Shaping a nanobody against a UPF0235 protein

A tryptophan sits on a strand near the start of EOP61_35650, a UPF0235 protein from Sphingomonadales. It is the only aromatic residue in the site considered here, which also takes in an alanine-rich helix and a few charged side chains. Our binder is a nanobody, and each variant is compared with the parent sequence, meaning the best design so far. Every structure and binding outcome here is computed, and none comes from an experiment.

The target sequence: MTAWSIVPDGITLAVRASPKAGRDWLTVKLTAAPSDGAANHALVRLLARSLGVAKRDVTLASGATSRLKRLHISGDPATLAAALTRITEGKA

The starting nanobody: EVQLVESGGGLVQAGGSLRLSCVASGIIIRRHVMAWYRQPPGNERDWVATIYRERTVYADSVKGRFTVSRDNAKNTLYLQMNSLEPEDTATYYCWDADSKIWGQGTLVTVSS

Structure prediction before any mutation:
């Protein structure tokens, strides 16, 4: 089980809104208020900006009221995987 | 400079198998998101498969028949194609998503 996967139409992410990272999810610190709607909106904006995609390409698949959220990012799988690994793995 | 050189294309009968190679220089392929694409005659380039470290994913049209792999010592990406069908006829390209460099392509023709 991994924090992210390459899928035919993009990538999927498991994200935890907390200060501690785990092997099965990515940790994201949000600056928005702790309400579930504001936090979800902030997460979508952050991921869209970080991955270079439109907000409409970022879909919250599950976890609207949970700290553990699953997202789908639509786009070319190889391009998105390269963008994500640049962020998460410090690739030059 | 990054270079990707594909080889192994050719003419094969339906039901046959073929292995394509993509030799990379200027990068370490284990550290990059690598992919295979194909362009059927008169059509757009279609995604086939992606590999990053231990992660692989395939287009539905090739899943179960094609396998992407790599040999890190030879810095070479492979595409094993089994149970080939005439619709698999295309020029196959190796692509490095991190550097955005394409190979020159290798032609695969599957005859009925």
């Amino acid at each position: 089980m991994t924090a992210w996967s390459i899928v035919p139409d993009g990538i999927t992410l498991a994200v935890r809104a907390s200060p501690k990272a785990g092997r099965d999810w990515l940790t994201v610190k949000l600056t928005a208020a702790p309400s579930d709607g504001a936090a979800n909106h902030a997460l979508v904006r952050l991921l869209a900006r970080s991955l270079g995609v439109a907000k409409r390409d970022v879909t919250l698949a599950s976890g609207a009221t949970s700290r553990l959220k699953r997202l789908h990012i639509s786009g070319d799988p190889a391009t998105l995987a390269a963008a994500l690994t640049r962020i998460t793995e410090g690739k030059a | 400079e990054v270079q990707l050189v594909e080889s192994g294309g050719g003419l094969v009968q339906a039901g046959g198998s073929l292995r394509l190679s993509c030799v990379a220089s200027g990068i370490i392929i284990r550290r990059h998101v690598m992919a295979w694409y194909r362009q059927p005659p008169g059509n757009e380039r279609d995604w086939v498969a992606t590999i990053y470290r231990e992660r692989t994913v395939y287009a539905d049209s090739v899943k179960g028949r094609f396998t992407v792999s790599r040999d890190n010592a030879k810095n070479t990406l492979y595409l094993q194609m089994n149970s080939l069908e005439p619709e698999d006829t295309a020029t196959y390209y190796c692509w490095d998503a991190d550097s955005k460099i394409w190979g020159q392509g290798t032609l695969v023709t599957v005859s009925s």

Residues are numbered sequentially along each chain, without an antibody numbering scheme. In the starting model, the binder's CDR2 lies along the strand: R55 touches target W4, T50 touches I6 and A78, and V57 covers I6, V7 and P8. Binder Y52 reaches from W4 to T85 and E89 on the helix. Binder V33, W95 and A97 gather around target A78, while framework W47 rests on P8 and P77. The polar links run from binder Y37 to target D76, from Y52 and R53 to E89, and from R31 and D98 to K91.

H32N+T56N in the binder is expected to lower affinity for the target sharply. In the parent, H32 in CDR1 only grazes target K91, and T56 in CDR2 makes no consistent contact. The variant cannot be placed reliably on the target. Such sparse contacts do not explain the loss, and neither change can be singled out.

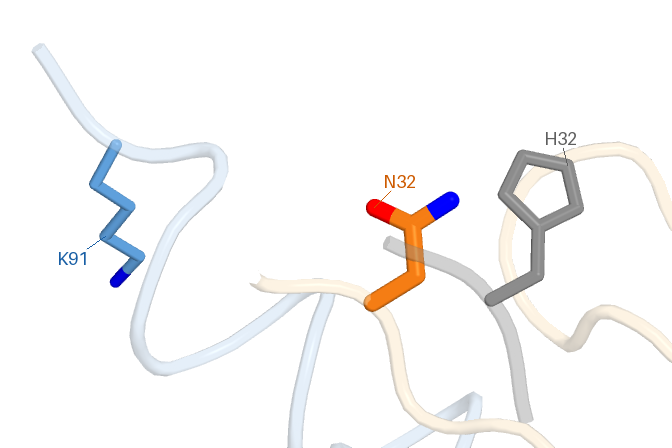
H32N near target K91, with the old side chain in gray, the new one in orange and the target in blue. Each close-up shows one of several predicted models, with close polar atoms joined by dashes; the text goes by what most predictions agree on, which may be fewer bonds.

The R53N form of the binder is predicted to grip the target far less tightly. R53, in CDR2, forms a salt bridge with target E89, and with asparagine there no convincing complex emerges. Asparagine is shorter and uncharged, so the likely cost is the positive charge that reaches this glutamate.

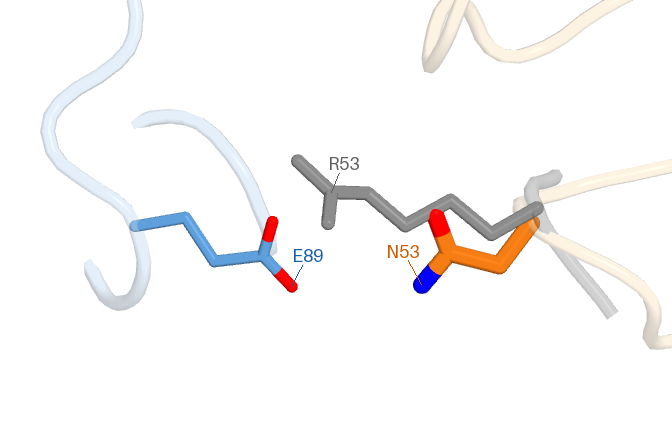
R53N beside target E89, with the variant laid onto the parent's pose.

The W95H variant is predicted to bind the target better. The CDR3 tryptophan rests against target A78, whereas the smaller histidine has no lasting contact with the target. Elsewhere, binder Y37 now leans against D76 and binder R55 reaches I6. One reading is that removing a bulky ring lets the rest of the surface settle closer. W95H is carried forward in the parent sequence.

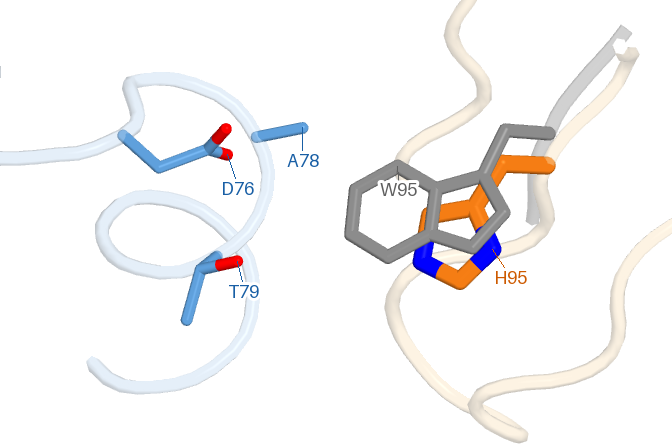
W95H with target D76, A78 and T79.

Applied to this parent, H32N is binding-neutral in the prediction. Asparagine brushes target K91 just as histidine does, and binder R55 slips off I6 at little apparent cost. On its own and in this background, then, the change is tolerated, but it offers no gain and the parent keeps H32.

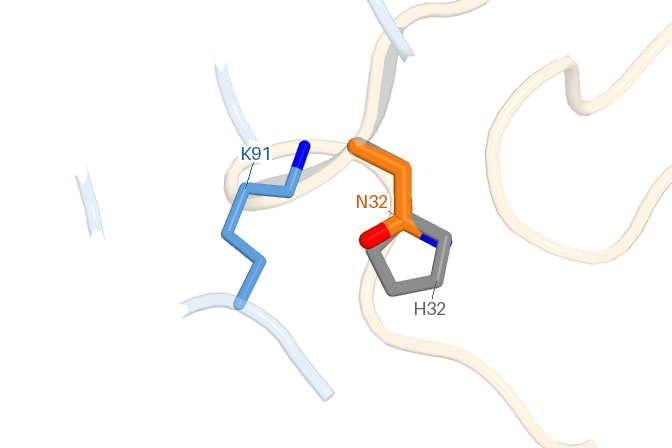
H32N next to target K91.

When introduced into this binder, R31Y+A97F severely impairs predicted binding. In the parent, R31 in CDR1 makes a backbone hydrogen bond with target K91, and A97 in CDR3 sits against A78. The variant has no dependable binding geometry. A phenyl ring may not fit where a methyl group meets the helix, though the change at 31 could also be responsible.

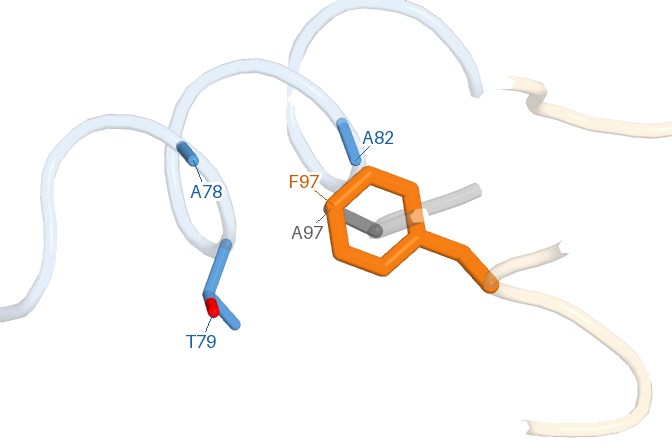
A97F facing target A78, T79 and A82.

T56N+Y58L in the binder is expected to raise affinity for the target. Position 56 stays clear of the target with either side chain, and leucine at 58 skims P8 as the tyrosine did. The differences appear in their CDR2 neighbors: T50 lies against target I6, as in the starting model, and R55 gains a hydrogen bond to the backbone of W4. The pair may help the loop sit along the target's strand, although the credit cannot be divided. Both changes join W95H in the parent sequence.

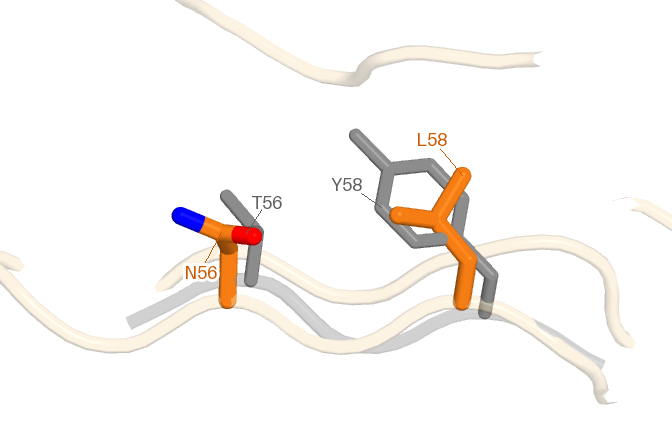
T56N and Y58L, with no target residue close enough to be drawn.

The N56P+A97V form is predicted to grip the target much less tightly. N56 has no regular partner on the target and A97 touches A78, but after the changes the binder's position is too uncertain to read contacts from. Proline restricts the backbone and could distort CDR2, while branched valine could crowd the helix. Either might account for the result.

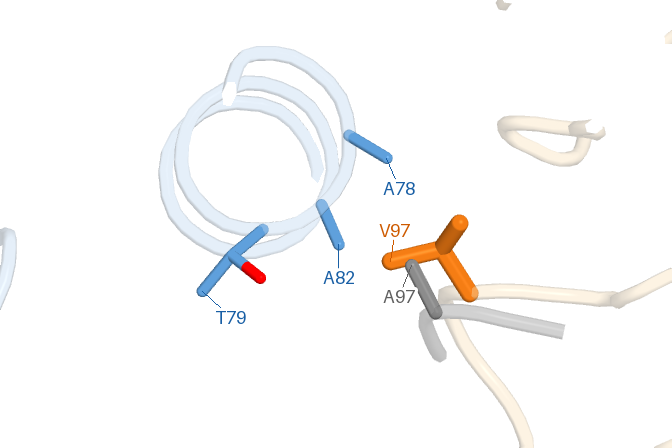
A97V facing target A78, T79 and A82.

The T50L+D98N variant binds the target worse in the model. Leucine at 50 keeps the contacts with target I6 and A78 and adds P77. In CDR3, position 98 gives up its salt bridge with K91, instead touching A82 and hydrogen bonding to T85. The backbone hydrogen bonds from binder R31 to K91 and from binder R55 to W4 also disappear. The new contacts seem not to repay the lost polar links, though the two changes are not separated here.

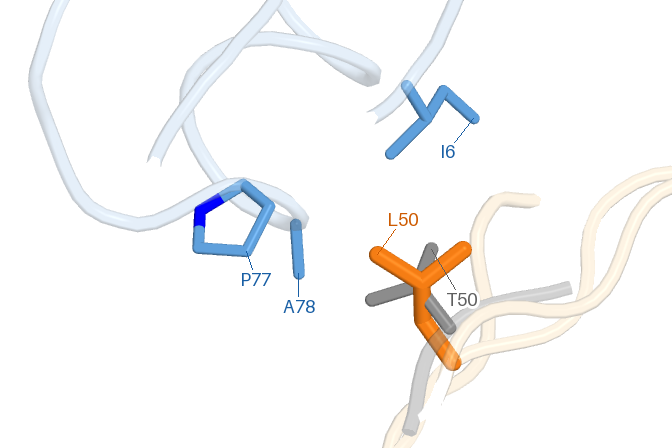
T50L among target I6, P77 and A78.

Applied to the parent sequence, Y52F disfavors predicted binding. Phenylalanine still lies against target W4, T85 and E89, but it lacks the hydroxyl that hydrogen bonds to E89. Because the ring's contacts survive, this is a clean comparison, and it suggests that the hydrogen bond makes a contribution of its own.

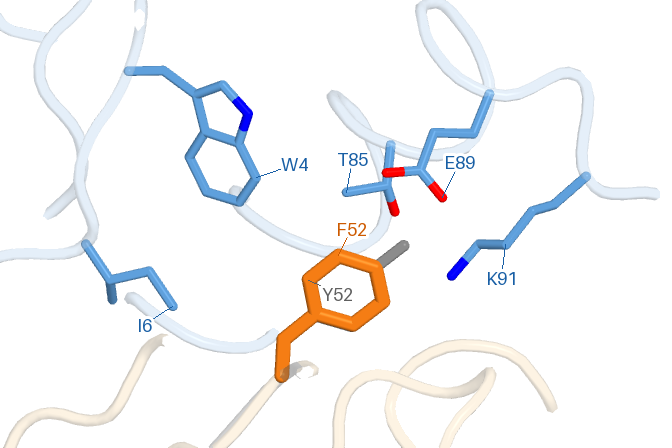
Y52F with target W4, I6, T85, E89 and K91.

When introduced into this binder, D98G greatly impairs modelled binding. The salt bridge with target K91 vanishes, and glycine makes only glancing contact with A82 and R86. Binder R31 also loses its hydrogen bond with K91, as it does in the variant containing D98N. The aspartate probably holds the flexible lysine where both interactions can form, and glycine may loosen CDR3 as well.

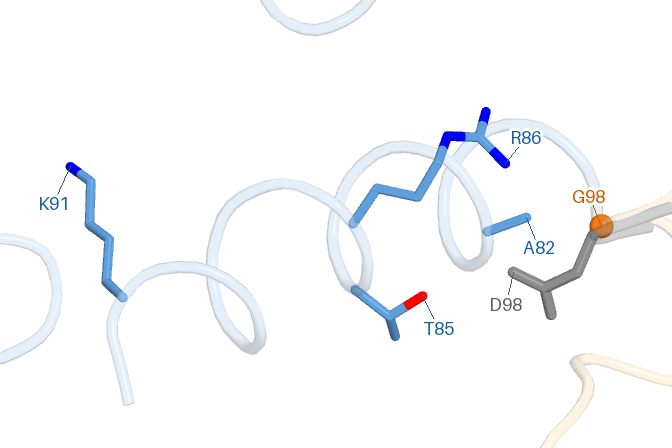
D98G with target A82, T85, R86 and K91.

V57L in the binder is expected to lower affinity for the target. Leucine covers the same target residues as valine, I6, V7 and P8, while binder R55 loses touch with I6. That contact also goes missing with the neutral H32N, so it is an incomplete explanation. The compact, beta-branched valine may simply fit this stretch better.

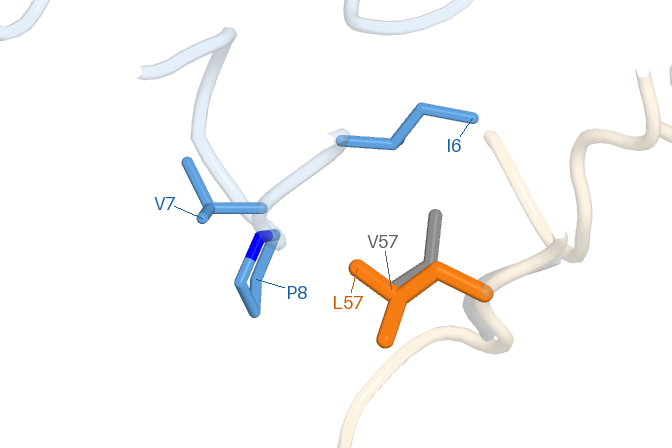
V57L against target I6, V7 and P8.

The R55Q form is predicted to grip the target about as tightly as the parent. Arginine hydrogen bonds to the backbone of target W4 and lies against W4 and I6. Glutamine bonds to the backbone of both residues and rests on S5 and I6. A neutral amide can serve exposed backbone groups well, so the positive charge looks dispensable here. With no clear gain, the parent keeps R55.

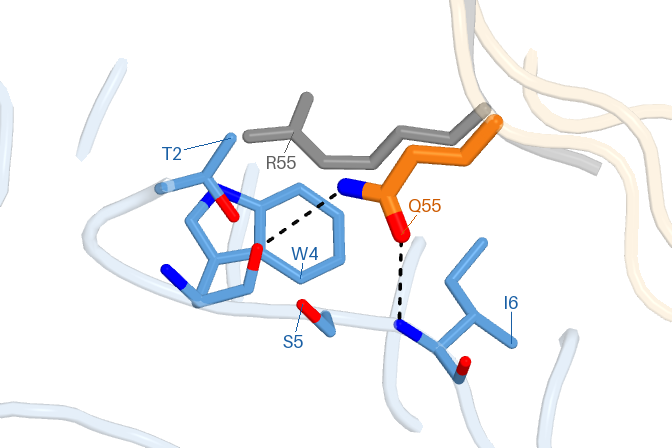
R55Q alongside target T2, W4, S5 and I6.

The T50Y variant is predicted to bind the target far worse. Threonine fits between target I6 and A78, where strand and helix meet, and with tyrosine no trustworthy pose is found. Leucine at this position still allowed a defined complex, so the larger, rigid ring probably exceeds the available room.

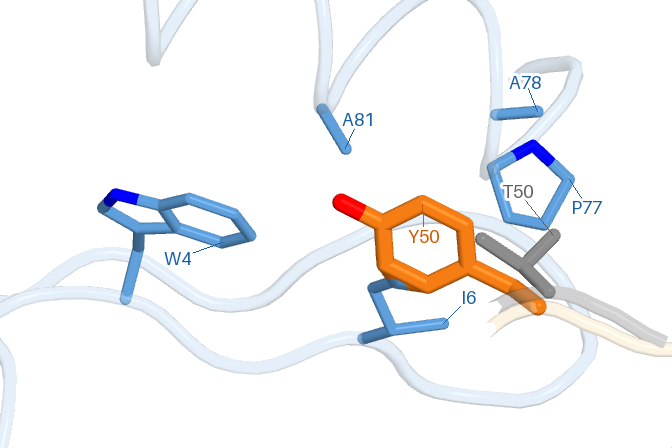
T50Y with target W4, I6, P77, A78 and A81.

Applied to the parent sequence, R31K+A97G strongly disfavors binding in the prediction. The parent's R31 link to target K91 and A97 contact with A78 give way to an unresolved complex. Lysine keeps the charge at 31, while glycine removes the methyl group at 97 and frees the backbone. Crowding is an unlikely cause this time. Alanine may supply a close fit that glycine cannot, but R31K remains a possible contributor.

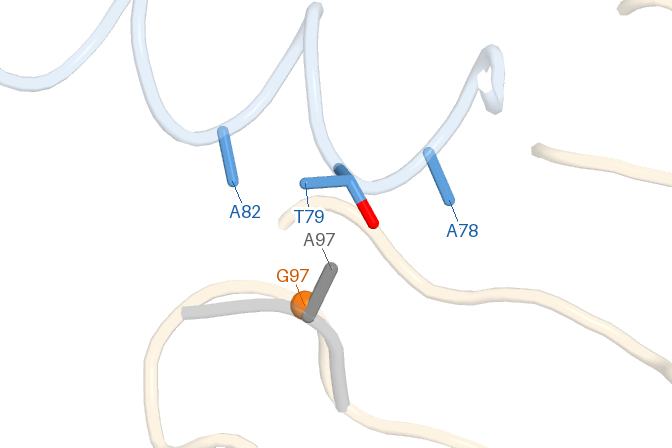
A97G near target A78, T79 and A82, with the variant laid onto the parent's pose.

When introduced into this binder, H95W+A97F badly impairs predicted binding. H95 stands off the target and A97 meets A78, and with two large rings in their place the binder has no well-defined position. The starting design forms a complex with W95, which casts suspicion on F97 or on the two rings together. Every variant that replaces A97 fares much worse, though each also carries a second change.

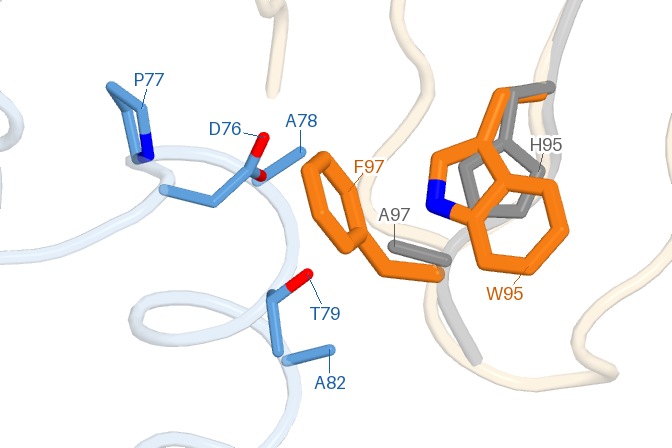
H95W+A97F near target D76, P77, A78, T79 and A82, with the variant laid onto the parent's pose.

H32D+R55L in the binder is expected to lower affinity for the target. Aspartate at 32 still only brushes target K91, with no new salt bridge. Leucine at 55 touches W4 but loses I6 and the backbone hydrogen bond, and binder Y52 no longer lies against E89. Since glutamine is tolerated at 55, the missing polar group is a plausible cause, although H32D may share the blame.

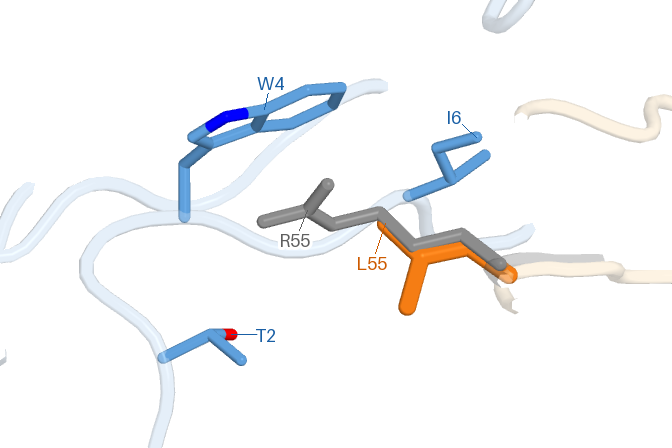
R55L beside target T2, W4 and I6.

The Y52D+R55F form is predicted to grip the target far less tightly. In the parent, these two residues both contact target W4 and supply hydrogen bonds to E89 and the strand's backbone. The variant yields no credible arrangement. Aspartate removes the ring at 52 and would put a negative charge near E89, while phenylalanine at 55 has no side-chain hydrogen bond donor. Both could plausibly hurt.

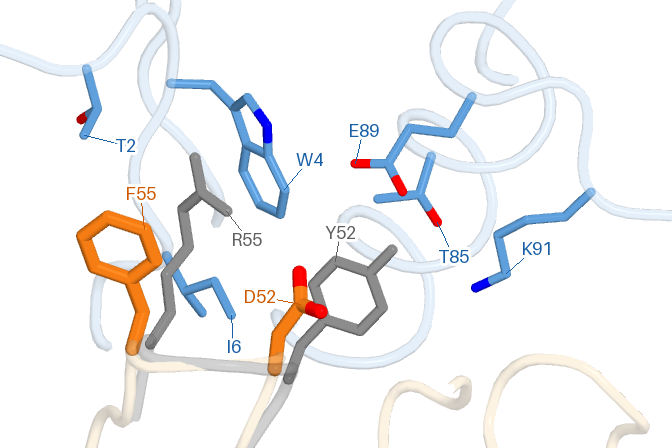
Y52D+R55F near target T2, W4, I6, T85, E89 and K91, with the variant laid onto the parent's pose.

The best design overall carries T56N+Y58L+W95H. It is predicted to bind far better than the starting nanobody, with moderate confidence in the modelled interface. None of its three new side chains makes substantial contact with the target, so their benefit appears to be indirect.

The final sequence: EVQLVESGGGLVQAGGSLRLSCVASGIIIRRHVMAWYRQPPGNERDWVATIYRERNVLADSVKGRFTVSRDNAKNTLYLQMNSLEPEDTATYYCHDADSKIWGQGTLVTVSS

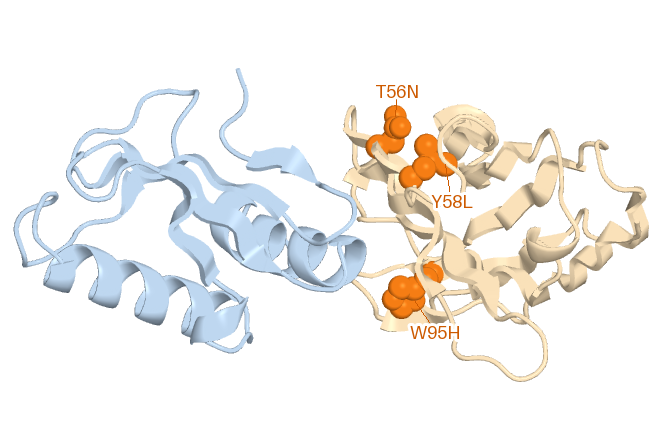
The final complex, with the target in pale blue, the binder in pale orange and the side chains that differ from the start as orange spheres.

For this target, the predictions favor a binder that answers the charges at the far end of the helix: arginine at 53 and tyrosine at 52 for target E89, and aspartate at 98 for target K91. Along the target's strand, they favor valine at 57 and a long hydrogen bond donor at 55, either arginine or glutamine. Around target A78 they favor modest side chains, with threonine at 50, histidine over tryptophan at 95 and, less certainly, alanine at 97. Binder R31, V33, Y37 and W47 complete the modelled interface, though none is tested alone, and the N56 and L58 pair is worth keeping. The changes the predictions argue against are those that remove the polar partners of E89 and K91, put a purely hydrophobic side chain at 55, or push large rings against the alanine-rich helix.